# Designing a minibinder against an F-box associated domain

How does a small protein cover a patch of oily side chains while also satisfying the polar groups around it? That is the problem posed by this F-box associated domain-containing protein from fabids. The site lies mostly on β-strands, mixing leucine, isoleucine and phenylalanine with charged residues and backbone groups that can accept or donate hydrogen bonds.

Target sequence: MPVICNGAIHFISDCYSYLTEDSTYFRPYIMSHGITNGNDEDESVETKFLRVPKEARRGSHDDSCHMNIFKWGEVVGYQTICLVRLRKRVFTVWILTNYESSSWRRFMKVRVKGMGLVEQNPVIKGFTVLNGDLVFATKKKIIFVHAKLVPKVCVLIFN

Starting binder, 93 residues: MSFDLDDLEDFDDSSSSSGEGYVVRTSSSDEPKKLDSYDDFKDDLKKVVDEYSSDPSSSLSVSFYSDDDYSYLVVRLSSSSGSSARFSARIKN

Computed backbone of the complex, before any changes:
Amino acid sequence: MPVICNGAIHFISDCYSYLTEDSTYFRPYIMSHGITNGNDEDESVETKFLRVPKEARRGSHDDSCHMNIFKWGEVVGYQTICLVRLRKRVFTVWILTNYESSSWRRFMKVRVKGMGLVEQNPVIKGFTVLNGDLVFATKKKIIFVHAKLVPKVCVLIFN
Amino acid sequence: MSFDLDDLEDFDDSSSSSGEGYVVRTSSSDEPKKLDSYDDFKDDLKKVVDEYSSDPSSSLSVSFYSDDDYSYLVVRLSSSSGSSARFSARIKN
């Protein structure tokens, strides 16, 4: 999901190996593309890369690993990039705390069994943010994560 | 992921004055039901999914879409008995 923050649009990608000749070990990454404000037609658009949290890079090649970026201003209290990962039934959210250094703080980490996911390798259709909920789906379930006080609300939809 | 043009049909005539929308279609009715809020949408979705989940022949399909202005959630439910339901939400980004 594209995220607009700090005058740029951001995307998460696993194509880092084509953008650097050094290593495939830096994927996934966040690509940042500057947004021209239109005041100066000669102003160049700059592409930058943000590193994801070190923990999020481990096992990122696993078929059961799903990641996305989003803004969660209603929960975080300010505008920044958040990263979600669902891997091996662990749901983790990080908040970007320093844009220039790609510094992250882990916001939450929960085992999804308490959210009603009992499948060992669920197929994830994707993630979205709806009205302050982080929403994702499996083959049989739709999970709404509402992060106030106890930052999970599971709507178990299907058994 | 396949794109289904019918998923967004409830919002085809949207305008800049059109805001959030929550629509339910069922096999028992020809007319869509418009819900007033996101919370009503979640509550009704939960009830209907609980009804379908009691039938092991039931299936669930979930699709996410987005454009510059809106994010969309479409949930389709069906059973071998012929029952079906579609829950569609459009929420401003």

Nothing here has been tested at the bench: the structures and all effects on binding are computed. Each mutant is made from, and compared with, the baseline, meaning the best design so far. Target residues are labelled as such; all others belong to the binder.

## Strands 4 and 3

What happens with threonine in place of Ile91, on strand 4?

Prediction: The modelled interface improves greatly, and this mutant becomes the baseline. Isoleucine only packs against target Leu130. Threonine keeps that contact, reaches target Asn131 and hydrogen-bonds to its backbone. A branched side chain with a hydroxyl seems to suit this half-polar spot, though new hydrogen bonds from Tyr22 and Ser53 may contribute.

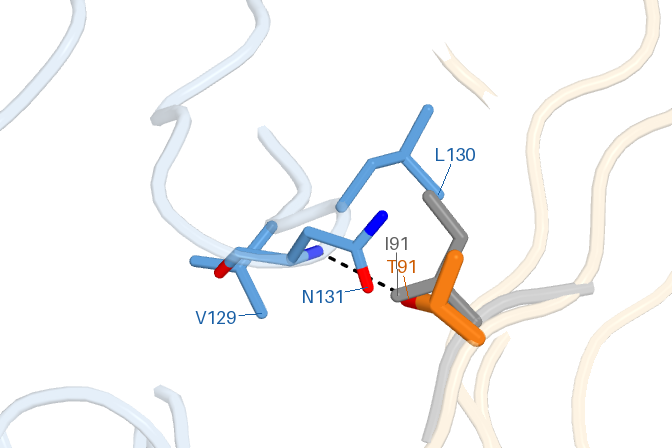
Threonine in place of Ile91 beside target Leu130 and Asn131, with the old side chain overlaid in gray, the new one in orange and target residues in blue. These views use one predicted model apiece and draw its polar contacts as dashes; the discussion ignores those that don't recur across predictions.

And asparagine in place of Ser71, on strand 3?

Prediction: The binder is more likely to bind, by the model, so the mutation is kept. Serine rests against target Val129, whereas asparagine hydrogen-bonds to the backbone of both target Val129 and target Lys71. Its longer reach and two-sided amide probably allow this bridge.

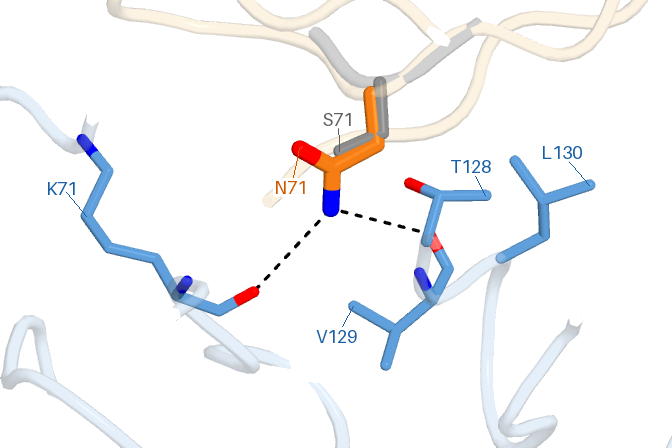
Asparagine in place of Ser71, near target Lys71 and Val129.

## Helix 2 and the loops

How does the binder fare with glutamate in place of Leu45, on helix 2, and alanine in place of loop residue Ser58?

Prediction: The pair is predicted to be severely harmful and is dropped. In the baseline, Leu45 lies against target Leu156 and Ser58 against target Phe158; the mutant cannot be placed reliably. A charge on an oily surface is a plausible cause, but neither mutation is tested alone.

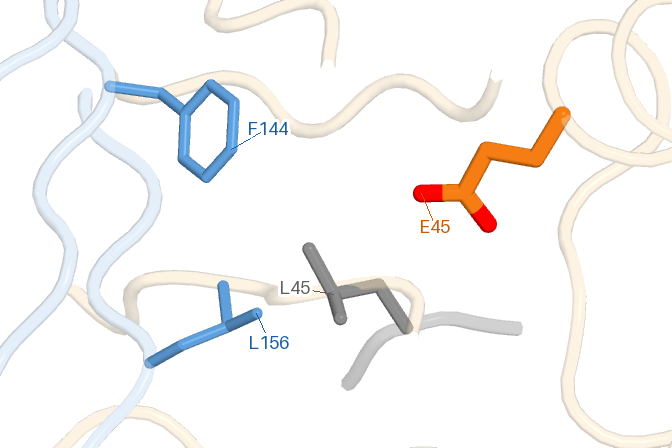
Glutamate in place of Leu45, overlaid on the baseline pose near target Phe144 and Leu156.

What about lysine in place of both Glu20, in a loop, and Tyr72, on strand 3?

Prediction: Together they are predicted to be neutral, and the baseline stands. Glu20 sits near the like charge of target Glu74. Lys20 forms a salt bridge there and hydrogen-bonds to target Asn131, while position 72 only grazes the target either way. These attractive contacts bring no net gain, for reasons the contacts leave open.

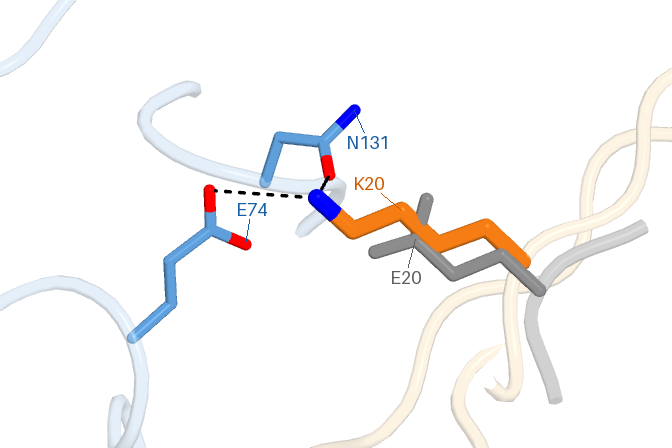
Lysine in place of Glu20, with target Glu74 and Asn131.

## The face of the sheet

What does glutamine in place of Leu77, on strand 3, do?

Prediction: The modelled interface deteriorates sharply, and leucine stays. Leu77 packs against target Phe158, while the mutant finds no dependable binding position. A polar amide is probably a poor partner for that ring, and may also unsettle the binder's fold.

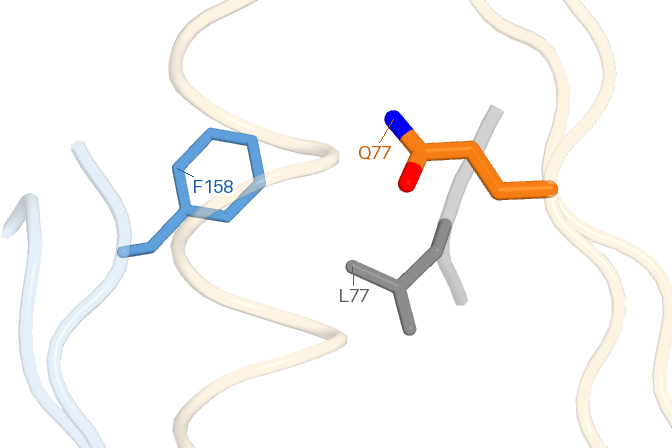
Glutamine in place of Leu77, overlaid on the baseline pose beside target Phe158.

How about methionine in place of Leu60, on strand 2?

Prediction: It is predicted to be harmless but no better, and is not kept. Methionine retains leucine's contact with target Phe158 and adds target Ile142. Either nonpolar side chain appears to serve.

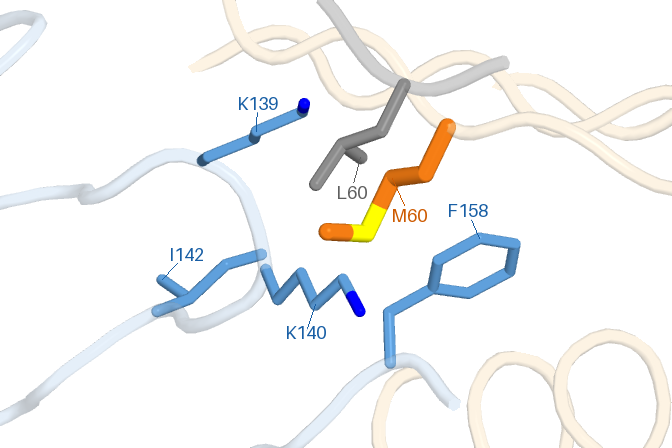
Methionine in place of Leu60, near target Ile142 and Phe158.

What follows from glutamine in place of Phe64, also on strand 2?

Prediction: The modelled interaction gets much weaker, so the baseline holds. Phenylalanine spans target Gly126, Phe127, Thr128, Phe136 and Ala137. Glutamine hydrogen-bonds to target Thr128 and touches target Met1, and the binder shifts. One polar bond apparently cannot replace the ring's broad packing.

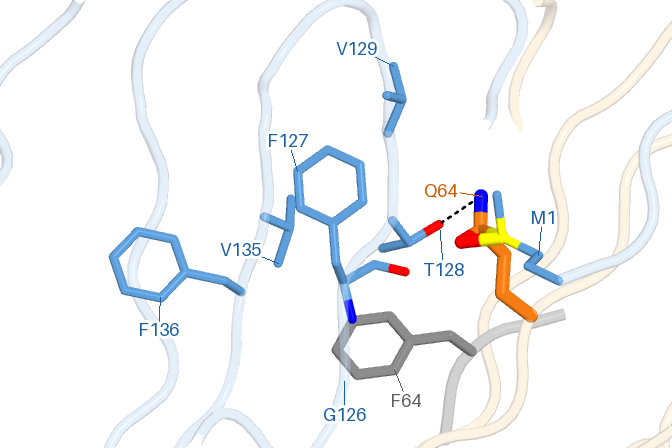
Glutamine in place of Phe64, among target Met1, Phe127, Thr128 and Phe136.

What is the effect of glycine in place of loop residue Asp30, with glutamine in place of Ser66 on strand 2?

Prediction: The pair is predicted to be beneficial, and both enter the baseline. Ser66 touches target Met1, and the longer glutamine also reaches target Phe70. Position 30 has no lasting target contact before or after. The added packing may help, but glycine could matter through loop shape, so the credit cannot be assigned.

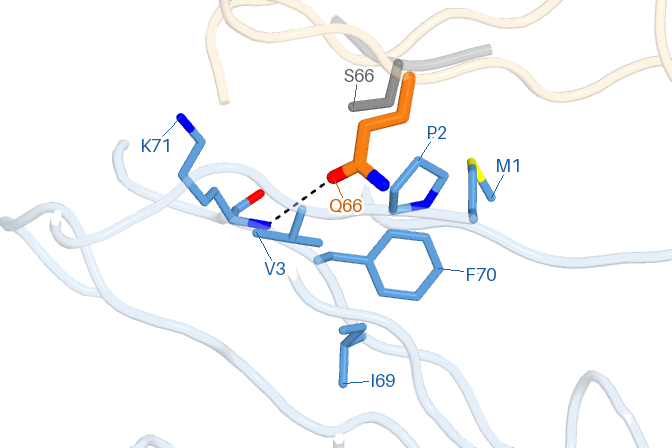
Glutamine in place of Ser66, near target Met1 and Phe70.

What happens with tryptophan in place of Val75, on strand 3?

Prediction: This mutant is far less likely to bind, by the model, and is set aside. Valine sits against target Ile142; with tryptophan, no trustworthy complex emerges. The double ring probably needs more room than is available.

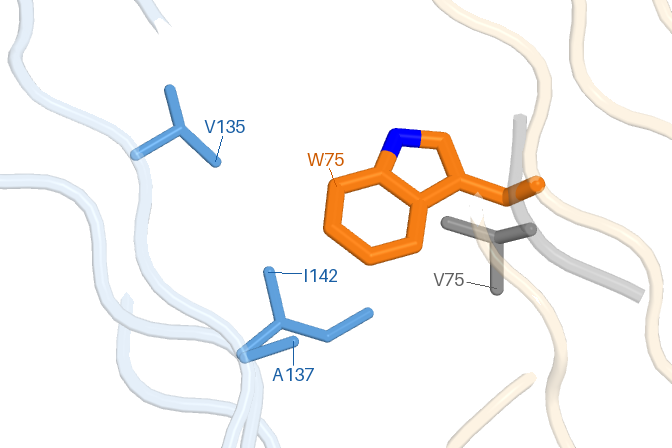
Tryptophan in place of Val75, with target Val135, Ala137 and Ile142.

And histidine in place of Phe64?

Prediction: It is predicted to be strongly deleterious, and is not adopted. Histidine still meets target residues 126 to 128 and hydrogen-bonds to the backbone of target Phe127, but loses target Val135, Phe136 and Ala137. The smaller, more polar ring seems to cover only part of the patch.

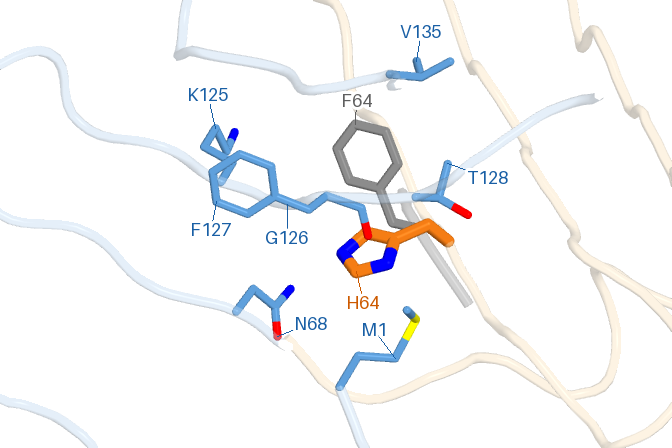
Histidine in place of Phe64, near target Gly126, Phe127, Thr128 and Val135.

## Along helix 2

What does isoleucine in place of Lys42 do?

Prediction: The modelled interface deteriorates badly, so lysine remains. Lysine both packs against target Phe144 and forms a salt bridge with target Asp133. Isoleucine manages only the packing, which suggests that the charge matters.

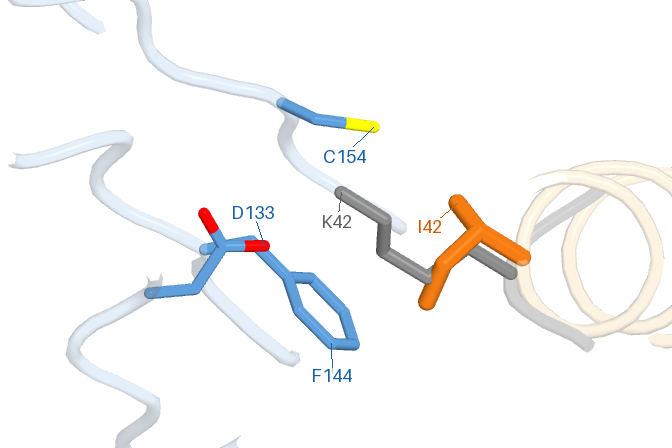
Isoleucine in place of Lys42, beside target Asp133 and Phe144.

What about tyrosine in place of Lys42, together with glutamate in place of Leu45?

Prediction: The combination is predicted to be very harmful and is discarded. It replaces the partners of target Asp133, Phe144 and Leu156, and the binder's placement becomes uncertain. Losing the positive charge, adding a negative one, or both could be responsible.

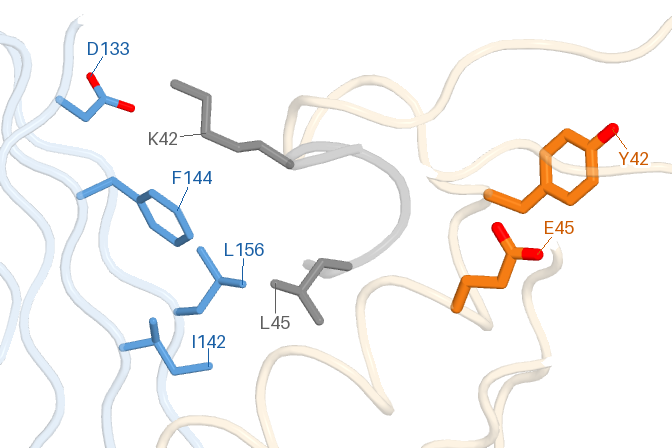
Tyrosine in place of Lys42 and glutamate in place of Leu45, overlaid on the baseline pose near target Asp133, Phe144 and Leu156.

How does leucine in place of Ser53 fare?

Prediction: The modelled interaction gets weaker, and serine is retained. Serine touches target Phe158 and hydrogen-bonds to the backbone of target Asn159. Leucine instead leans on target Lys140 and Asn159 without that bond. Leu45, Lys46 and Val49 also lose contacts, perhaps because the extra bulk displaces the helix.

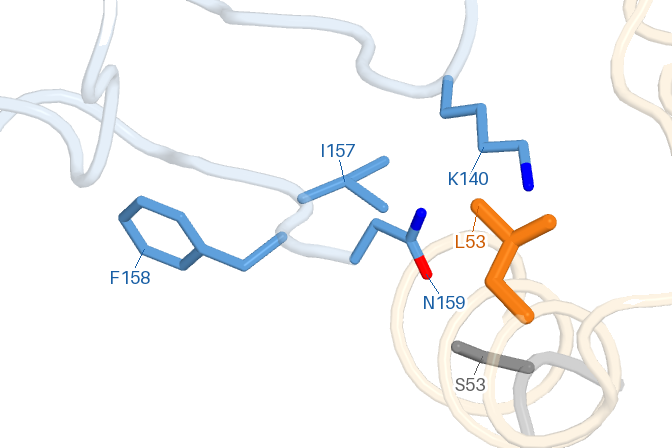
Leucine in place of Ser53, near target Lys140, Phe158 and Asn159.

And lysine in place of Ser53?

Prediction: By the model, the binder is less likely to bind, leaving the baseline unchanged. Lysine merely brushes target Leu156 and Ile157, giving up both of serine's interactions. Since leucine loses them too, a small hydrogen-bonding side chain seems to fit best.

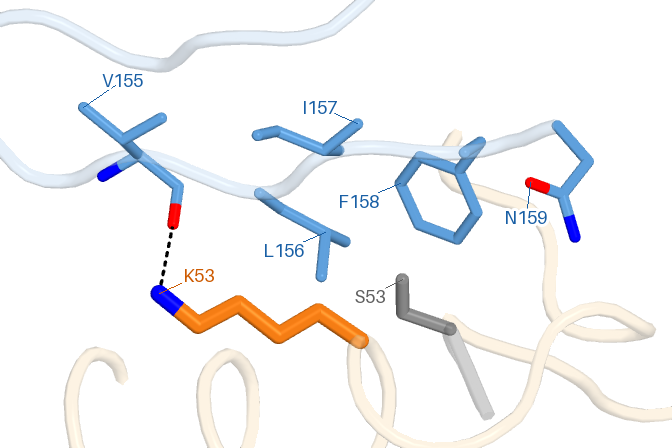
Lysine in place of Ser53, along target Leu156 to Asn159.

## Strands 3 and 2, and the helix beside them

What comes of methionine in place of Asp50, on helix 2, with arginine in place of Leu77?

Prediction: The pair is predicted to be highly deleterious and is not carried forward. Asp50 only skims target Ile157, while Leu77 packs against target Phe158; neither replacement holds a stable contact. The earlier glutamine result makes position 77 the likelier cause, though methionine may share the blame.

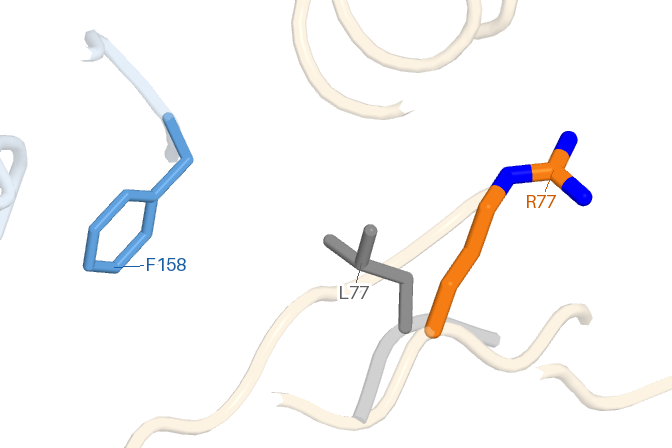
Arginine in place of Leu77, beside target Phe158.

What happens with tryptophan in place of Phe64?

Prediction: The modelled interface deteriorates, and phenylalanine stays. Tryptophan keeps target residues 126 to 128 and gains target Met1 and Lys125, but loses target Val135, Phe136 and Ala137. Like glutamine and histidine, it misses that second strand, suggesting that shape matters as well as oiliness.

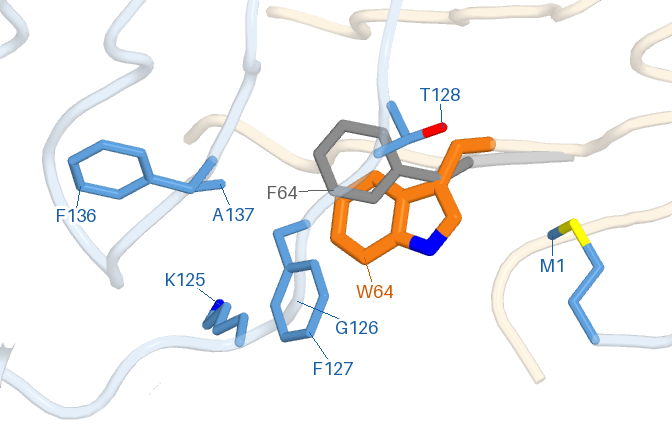
Tryptophan in place of Phe64, among target Lys125, Phe127, Phe136 and Ala137.

## What this target wants

The best design carries Thr91, Asn71, Gly30 and Gln66. By the model, it is far more likely to bind than the starting binder, and its interface is predicted with confidence.

Final binder: MSFDLDDLEDFDDSSSSSGEGYVVRTSSSGEPKKLDSYDDFKDDLKKVVDEYSSDPSSSLSVSFYQDDDYNYLVVRLSSSSGSSARFSARTKN

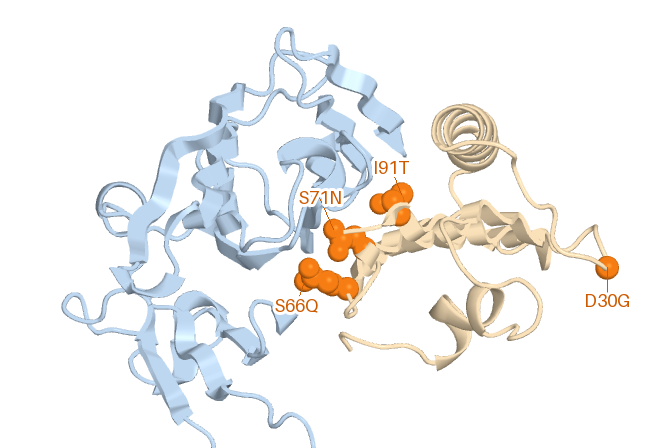
The final complex, with the target in pale blue, the binder in pale orange and the side chains that differ from the start as orange spheres.

The predictions favor well-fitted nonpolar side chains on the sheet: phenylalanine at 64 across two target strands, compact valine at 75 against target Ile142, and leucine at 77 against target Phe158. Position 60 accepts leucine or methionine. Leu45 on target Leu156 looks worth keeping, although it is only mutated in pairs.

Around that core, they favor polar side chains with definite partners. Thr91, Asn71 and Ser53 hydrogen-bond to the target backbone, and Lys42 pairs with target Asp133. Tyr38 also bonds to that aspartate, but is never varied. Gln66 and Gly30 are supported only together.

The model argues against polar replacements at 64 or 77, extra bulk at 53, 64 or 75, and removing the charge at 42. New contacts alone are a poor guide: both glutamine and histidine gain a hydrogen bond at position 64, yet predicted binding falls steeply as packing is lost.